The target is a bacterial DNA-binding transcriptional regulator of the HxlR family.

Target sequence: MGDRWSLLLVAVLGQRPYRYNELHRSIEGISQRMLTRTLRGLEVDGLVRREVFPTVPPSVEYSLTPLGRTLLEPVSALADWAVRHEAEINASRSRYER

Starting nanobody, numbered sequentially along the chain: QVQLQESGGGLVQAGGSLRLSCAASGTSIHIIKSGWYRQAPGKERELVAGINILGRTNYADSVKGRFTISRDNAKNTVYLQMNSLKPEDTAVYYCAVVVLDPSSGGRFEEYWGQGTQVTVSS

In silico complex, binder last:
């Protein structure tokens, strides 16, 4: 759970279930290799469920497990923190972009 | 980049109802929270209703029991159902969202709509 993509994938999957290609299109800048690796890690950690539906061809959906959904509290708290401190963060960014 | 389009405002008599809609569009839309705010002339903008990524809602005391926030995640749309409207609800209503932007290293960004006028006549 330590790379930049894991938290983003948890937040994205918190909205609804997604198919693989939907995730890839929804997350700008992620390669297929990285998306696959990150989803597998989250599945191994019990945070994401991969479900195969008997369609033709078979469809696969990813969703958060109950354990995975507990991470949405920290995500929400981080968002609140970022918005609350936006002015200070933006001021710091401006100093480094020169 | 996220663009917000509000709709559903207008003129209504006291006791009436309106439903506001806010549709989000753009690339990499990953909404963490959304909300409705309002600003009456000469007053500060205030939160009316919010809904977070967990689906938990919160409301200003002045609208509890009368207003309901909801969302359709498949359409990236948030709604505000406003019942039992009062002249005091007259304001410009704004939609706002907080998104997680993958292109900036996972920064949280806040976006605002242009606003929609709600006028409640006595």
């Amino acid at each position: 759970m330590g790379d930049r993509w894991s938290l983003l994938l948890v937040a994205v999957l918190g909205q609804r279930p997604y198919r693989y290609n939907e995730l890839h299109r929804s997350i700008e800048g992620i390669s297929q290799r990285m998306l696959t690796r990150t989803l597998r890690g989250l599945e191994v950690d019990g945070l994401v469920r991969r479900e195969v539906f008997p369609t033709v061809p078979p469809s696969v959906e990813y969703s958060l497990t109950p354990l995975g959904r507990t991470l949405l509290e920290p995500v929400s708290a981080l968002a609140d923190w970022a918005v609350r401190h936006e002015a200070e963060i933006n001021a710091s960014r401006s100093r480094y972009e020169r | 980049q996220v663009q917000l389009q509000e709709s559903g405002g207008g003129l209504v008599q006291a006791g009436g109802s309106l439903r506001l809609s806010c549709a989000a569009s753009g690339t990499s839309i990953h909404i963490i929270k959304s909300g409705w705010y309002r600003q009456a002339p000469g007053k500060e903008r205030e939160l009316v209703a919010g809904i977070n990524i967990l689906g938990r809602t919160n409301y200003a005391d002045s609208v509890k029991g009368r207003f309901t926030i909801s969302r359709d995640n498949a359409k990236n749309t948030v709604y505000l159902q406003m019942n039992s409207l009062k002249p005091e609800d007259t304001a410009v209503y704004y939609c706002a969202v907080v998104v997680l932007d993958p292109s900036s290293g996972g920064r949280f960004e806040e976006y605002w709509g242009q606003g929609t006028q709600v006028t409640v006549s006595s």

Every structure and binding outcome here is a computed prediction, with no experimental measurement behind it.

## Mutant 1: position 33

What does asparagine in place of the nanobody's Lys33 do? This CDR1 lysine forms a salt bridge with the target's Asp80.

Prediction: Binding is stronger, and the mutant becomes the incumbent. Asn33 hydrogen bonds to Asp80 and to both the side chain and backbone of target Ser76. A compact amide serving two partners probably suits this spot better than a long, flexible lysine.

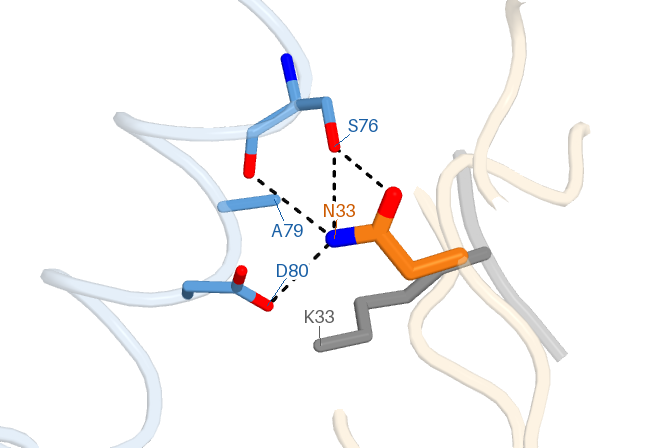
Asparagine in place of Lys33 near Ser76, Ala79 and Asp80, with the old side chain gray, the new one orange and target residues blue. In every panel, a dashed line is a polar contact in that particular model; a bond that most other predictions lack is treated as absent in the text.

## Mutant 2: positions 100 and 108

How does CDR3 take phenylalanine in place of Leu100 and leucine in place of Phe108? Leu100 rests on target Leu8, and Phe108 on Leu78, Ala79 and Ala82.

Prediction: The mutant badly underperforms in silico and is dropped. It has no reliable modelled pose, so contacts cannot explain the loss.

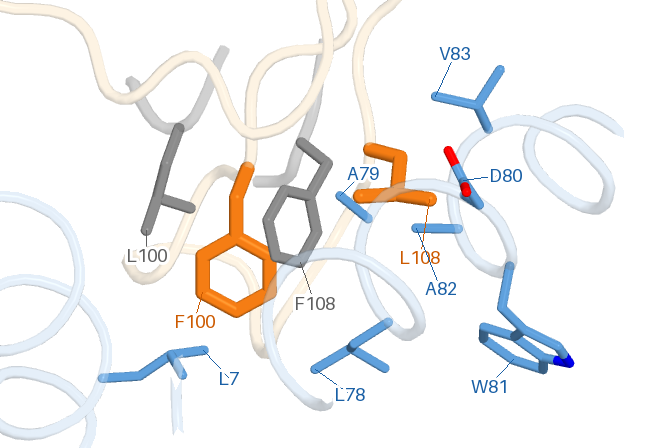
Phenylalanine at 100 and leucine at 108, laid onto the earlier pose near target Leu7, Leu78, Ala79 and Ala82.

## Mutant 3: positions 29 and 110

What about valine in place of Ile29 and isoleucine in place of Glu110? Ile29, in CDR1, has no lasting target contact. Glu110, in CDR3, touches target Val83 and starts out near Glu86.

Prediction: Predicted affinity rises, and both mutations are kept. Val29 also makes no lasting contact, while Ile110 lies against target Ala82, Val83 and Glu86. Trading an acid for a hydrophobic group beside Glu86 may help, though neither mutation is tested alone.

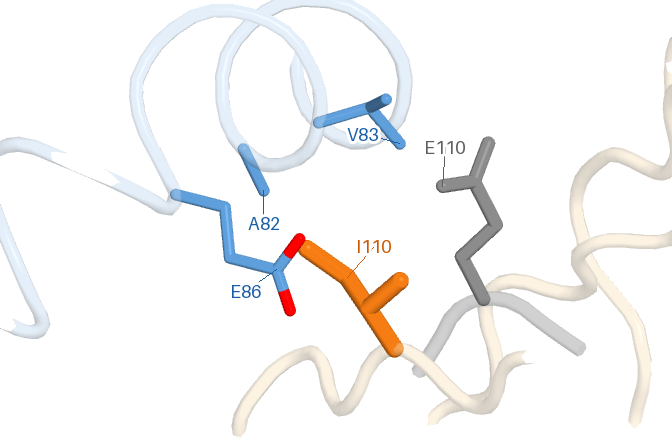
Isoleucine in place of Glu110, beside target Ala82, Val83 and Glu86.

## Mutant 4: positions 106 and 110

What follows from serine in place of Gly106 and valine in place of Ile110? In CDR3, the glycine has no regular partner, and the isoleucine covers target Ala82, Val83 and Glu86.

Prediction: The pair is expected to help and joins the incumbent. Ser106 hydrogen bonds to the backbone of target Arg4, and the smaller Val110 keeps the same neighbors. The new bond or a neater fit could be responsible.

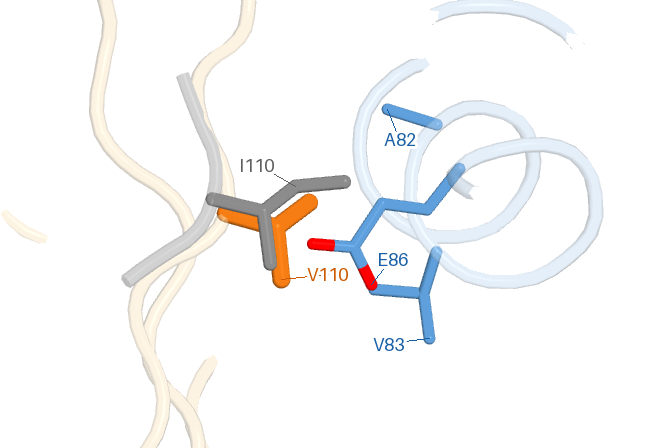
Valine in place of Ile110, beside target Ala82, Val83 and Glu86.

## Mutant 5: position 52

Does aspartate in place of Asn52 matter? This CDR2 residue sits against target Ser76.

Prediction: Binding is about the same, so the incumbent stays. Asp52 adds a hydrogen bond to Ser76, but the nanobody's Asn33 loses its packing there, perhaps cancelling the gain.

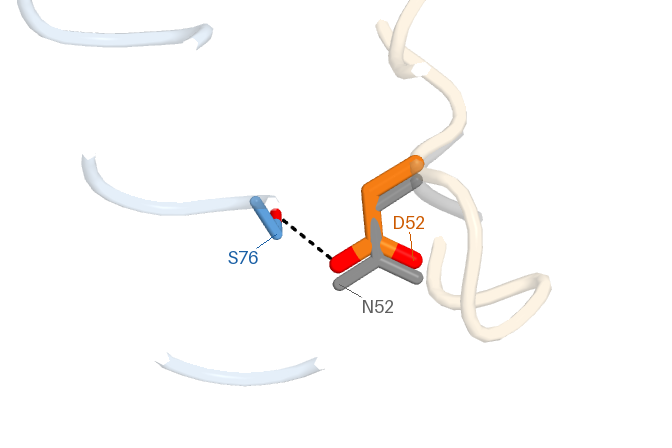
Aspartate in place of Asn52, next to target Ser76.

## Mutant 6: positions 32 and 33

How do leucine in place of Ile32 and histidine in place of Asn33 fare? In CDR1, Ile32 contacts target Val75 and Ala79, while Asn33 hydrogen bonds to Ser76 and Asp80.

Prediction: Predicted binding is much weaker, and both are discarded. Leu32 retains the isoleucine's partners, but His33 only grazes target Ala79 and Val83. The lost hydrogen bonds are a likely cause, though leucine may share the blame.

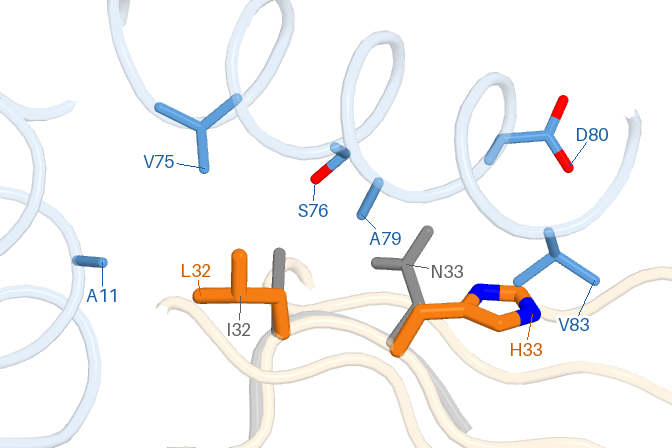
Leucine at 32 and histidine at 33, near target Val75, Ser76, Ala79 and Asp80.

## Mutant 7: position 33

What happens with isoleucine in place of Asn33 as the only mutation? Besides bonding to target Ser76 and Asp80, the asparagine touches Ala79.

Prediction: This is expected to hurt, so asparagine remains. Ile33 contacts all three residues, but its side chain cannot hydrogen bond. Filling the space is apparently not enough beside these polar groups.

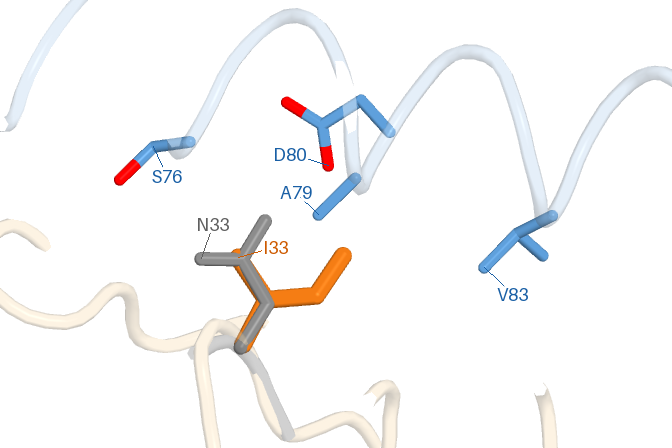
Isoleucine in place of Asn33, facing target Ser76, Ala79 and Asp80.

## Mutant 8: position 108

What does tryptophan in place of Phe108 bring? The CDR3 phenylalanine now nestles among target Leu7, Val75, Leu78 and Ala79.

Prediction: Predicted affinity holds level, and the incumbent is unchanged. Trp108 exchanges Leu7 for Ala82, and its backbone hydrogen bonds to target Arg93. This hydrophobic patch seems to accept either ring.

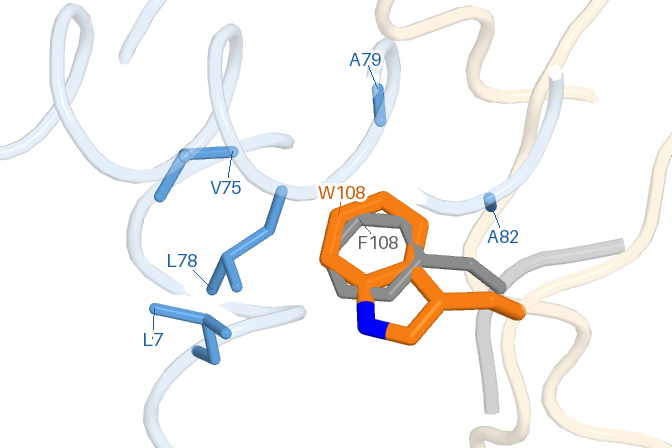
Tryptophan in place of Phe108, with target Leu7, Val75, Leu78, Ala79 and Ala82.

## Mutant 9: positions 106 and 107

What comes of phenylalanine in place of Ser106 and glutamine in place of Arg107? In CDR3, the serine bonds to the backbone of target Arg4, and the arginine lies near the likewise positive Arg93.

Prediction: The mutant outperforms the incumbent in silico and replaces it. Phe106 settles against target Trp81 and Ala82, while Gln107 just brushes Arg4. Added hydrophobic contact and relief of charge repulsion may both contribute.

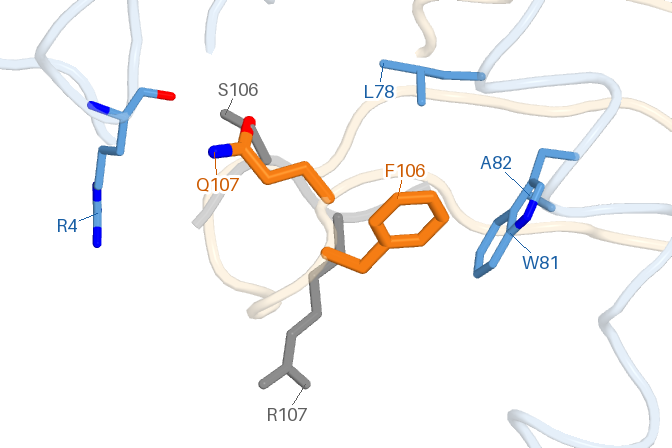
Phenylalanine at 106 and glutamine at 107 with target Arg4, Trp81 and Ala82, the old binder laid onto the new pose.

## Mutant 10: positions 27 and 110

What is the effect of tyrosine in place of Thr27 and lysine in place of Val110? Thr27, in CDR1, hydrogen bonds to target Glu28. Val110 contacts target Ala82, Val83 and Glu86.

Prediction: Predicted affinity falls sharply, and neither is kept. Tyr27 touches Glu28 without the bond. Lys110 contacts only Val83 and forms no salt bridge with Glu86, so each mutation gives up something that may matter.

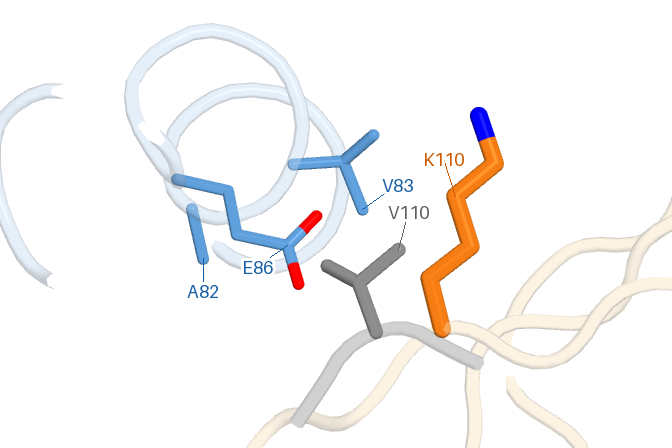
Lysine in place of Val110, near target Ala82, Val83 and Glu86.

## Mutant 11: positions 106 and 108

How does the design respond to tyrosine in place of both Phe106 and Phe108? The first lies on target Trp81 and Ala82, the second on Leu7, Val75, Leu78 and Ala79.

Prediction: Predicted binding is weaker, so the phenylalanines stay. Tyr106 moves to target Trp5, Leu8, Ile27 and Glu28, bonding to the Glu28 backbone. Tyr108 bonds to the Val75 backbone but packs only against Leu78 and Ala79. The new hydrogen bonds seemingly fail to repay the disturbed packing.

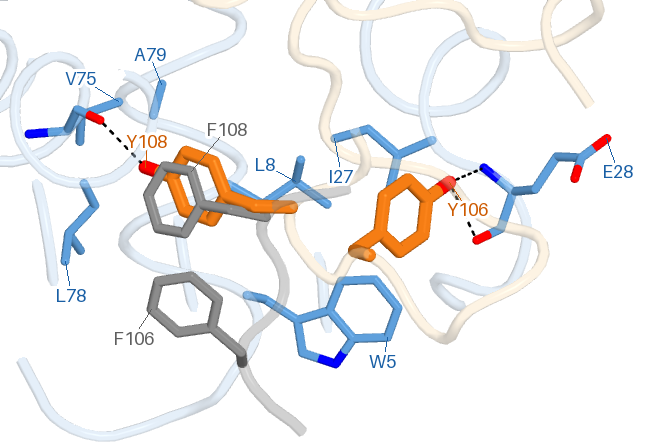
Tyrosines at 106 and 108, with target Trp5, Leu8, Glu28, Val75 and Leu78.

## Mutant 12: positions 32 and 53

What about valine in place of Ile32 and threonine in place of Ile53? Ile32 meets target Val75 and Ala79, and Ile53, in CDR2, meets Ala11 and Leu72.

Prediction: The pair underperforms in silico and is set aside. Val32 loses Ala79, and Thr53 loses Ala11, though its backbone bonds to target Ser76. The shorter side chains probably leave this nonpolar surface less well covered.

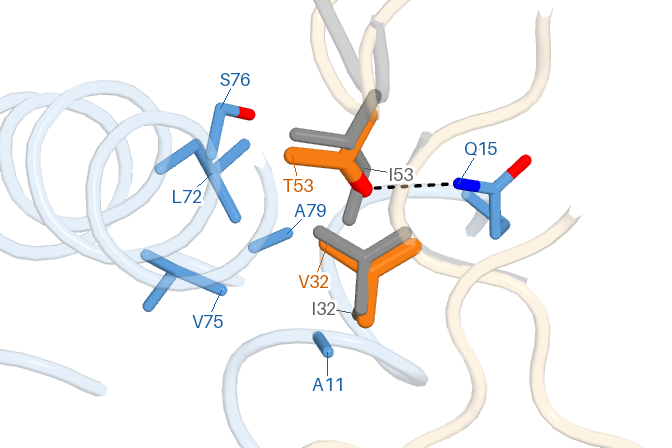
Valine at 32 and threonine at 53, near target Ala11, Leu72, Val75 and Ala79.

## Mutant 13: positions 33 and 98

What do lysine in place of Asn33 and isoleucine in place of Val98 do together? Asn33 bonds to target Ser76 and Asp80, and Val98, in CDR3, touches Ala79.

Prediction: They are expected to hurt, and the incumbent stands. Ile98 extends to target Val83, while Lys33 restores the Asp80 salt bridge but abandons Ser76. This fits mutant 1, though isoleucine's effect is not isolated.

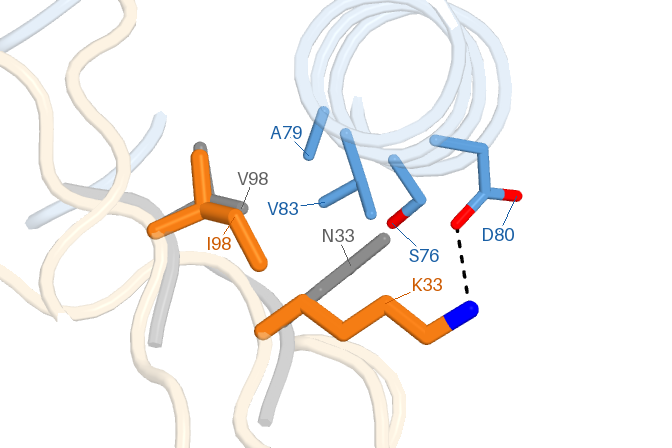
Lysine at 33 and isoleucine at 98, with target Ser76, Ala79, Asp80 and Val83.

## Mutant 14: positions 56 and 98

How do asparagine in place of Arg56 and leucine in place of Val98 compare with the incumbent? The CDR2 arginine forms a salt bridge with target Glu73, and the valine touches Ala79.

Prediction: Predicted affinity falls, so both are dropped. Asn56 has no lasting contact, while Leu98 reaches target Ala79 and Val83. The missing salt bridge is a plausible cause, but extra bulk at 98 could also be costly.

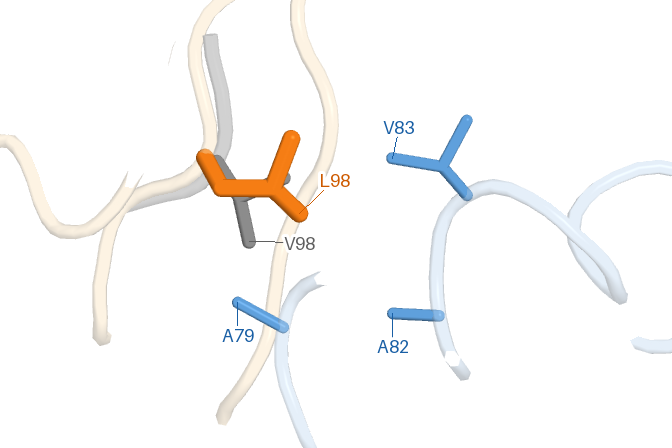
Leucine in place of Val98, near target Ala79, Ala82 and Val83.

## Mutant 15: positions 108 and 110

What results from leucine in place of Phe108 and glycine in place of Val110? Between them, these residues cover target Leu7, Val75, Leu78, Ala79, Ala82, Val83 and Glu86.

Prediction: Binding is far weaker, and the mutant goes no further. Leu108 holds only Leu78, and Gly110 hardly reaches Val83 and Glu86. Shrinking both side chains likely strips away too much packing.

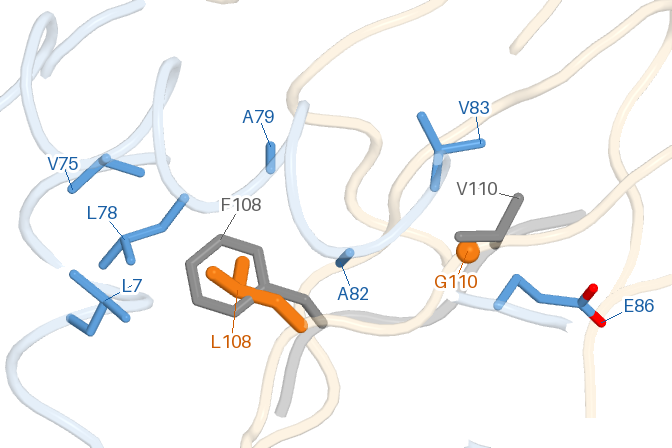
Leucine at 108 and glycine at 110, with target Leu7, Leu78, Val83 and Glu86.

## Mutant 16: positions 33 and 102

What changes with serine in place of Asn33 and isoleucine in place of Pro102? Asn33 bonds to target Ser76 and Asp80, and the CDR3 proline rests on Arg4, Trp5 and Leu8.

Prediction: The mutant underperforms in silico and is not adopted. Ser33 merely skims target Ala79, and Ile102 loses Leu8. Serine may be too short to reach asparagine's partners, and removing proline may loosen the loop.

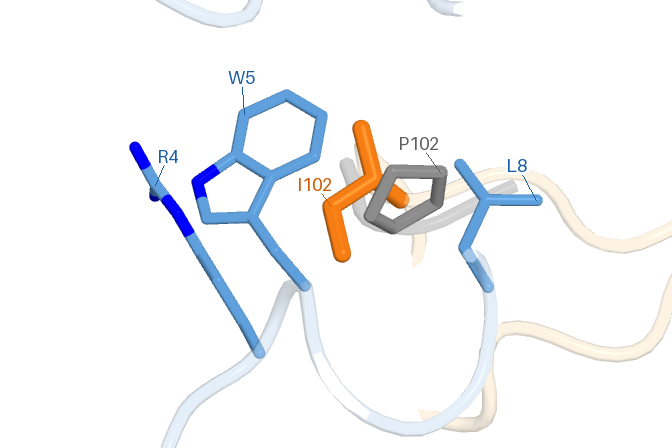
Isoleucine in place of Pro102, near target Arg4, Trp5 and Leu8.

## Mutant 17: position 52

Does arginine in place of Asn52 make a difference? The asparagine now hydrogen bonds to target Ser76 and lies against it.

Prediction: Predicted affinity is essentially unchanged, and asparagine stays. Arg52 trades that bond for a salt bridge with target Asp80. Since aspartate also changes little, charge seems unimportant here.

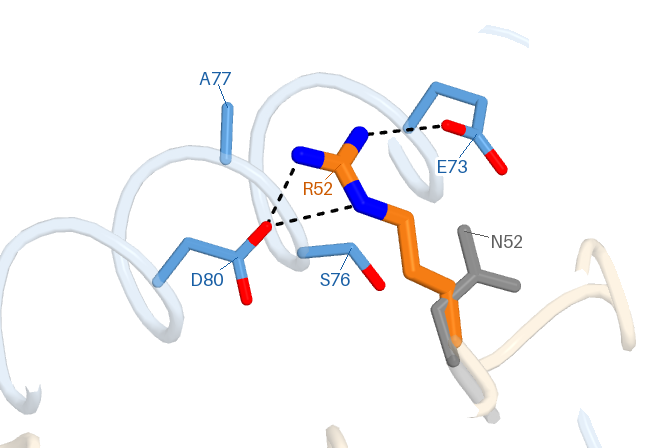
Arginine in place of Asn52, near target Glu73, Ser76 and Asp80.

## What the target wants

The best design is mutant 9, with a confidently modelled interface and far stronger predicted binding than the start. It carries the new residues Val29, Asn33, Phe106, Gln107 and Val110.

Final sequence: QVQLQESGGGLVQAGGSLRLSCAASGTSVHIINSGWYRQAPGKERELVAGINILGRTNYADSVKGRFTISRDNAKNTVYLQMNSLKPEDTAVYYCAVVVLDPSSGFQFEVYWGQGTQVTVSS

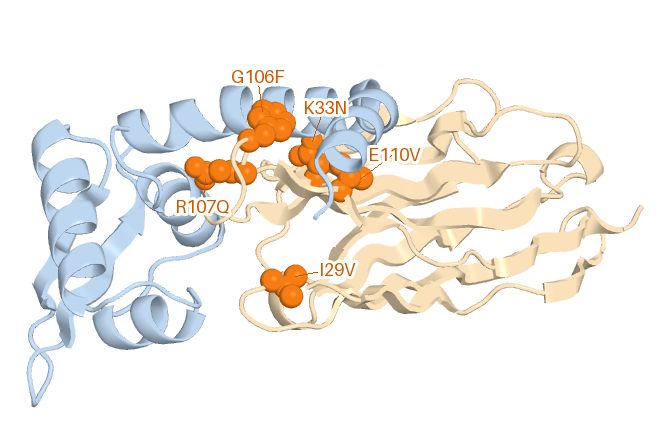
The final complex, with the target pale blue, the nanobody pale orange and side chains that differ from the start as orange spheres.

The predictions favor hydrophobic coverage of the target's helices. In CDR3, that means phenylalanine or tryptophan at 108 against Val75, Leu78 and Ala79, phenylalanine at 106 against Trp81 and Ala82, and valine at 110 against Ala82, Val83 and Glu86. The nanobody's Ile32, Ile53, Leu100 and Pro102 extend this coverage and appear worth keeping, although each is changed only alongside another mutation.

Among polar positions, the clearest preference is asparagine at 33, linking target Ser76 and Asp80. The best design also keeps Arg56 paired with target Glu73 and Thr27 bonded to target Glu28, and has neutral glutamine at 107. Position 52 tolerates either charge.

The predictions discourage lysine or isoleucine at 33. With less certainty, because these mutations come in pairs, they also disfavor histidine or serine there, leucine at 108, tyrosines at 106 and 108 together, and glycine or a charged side chain at 110.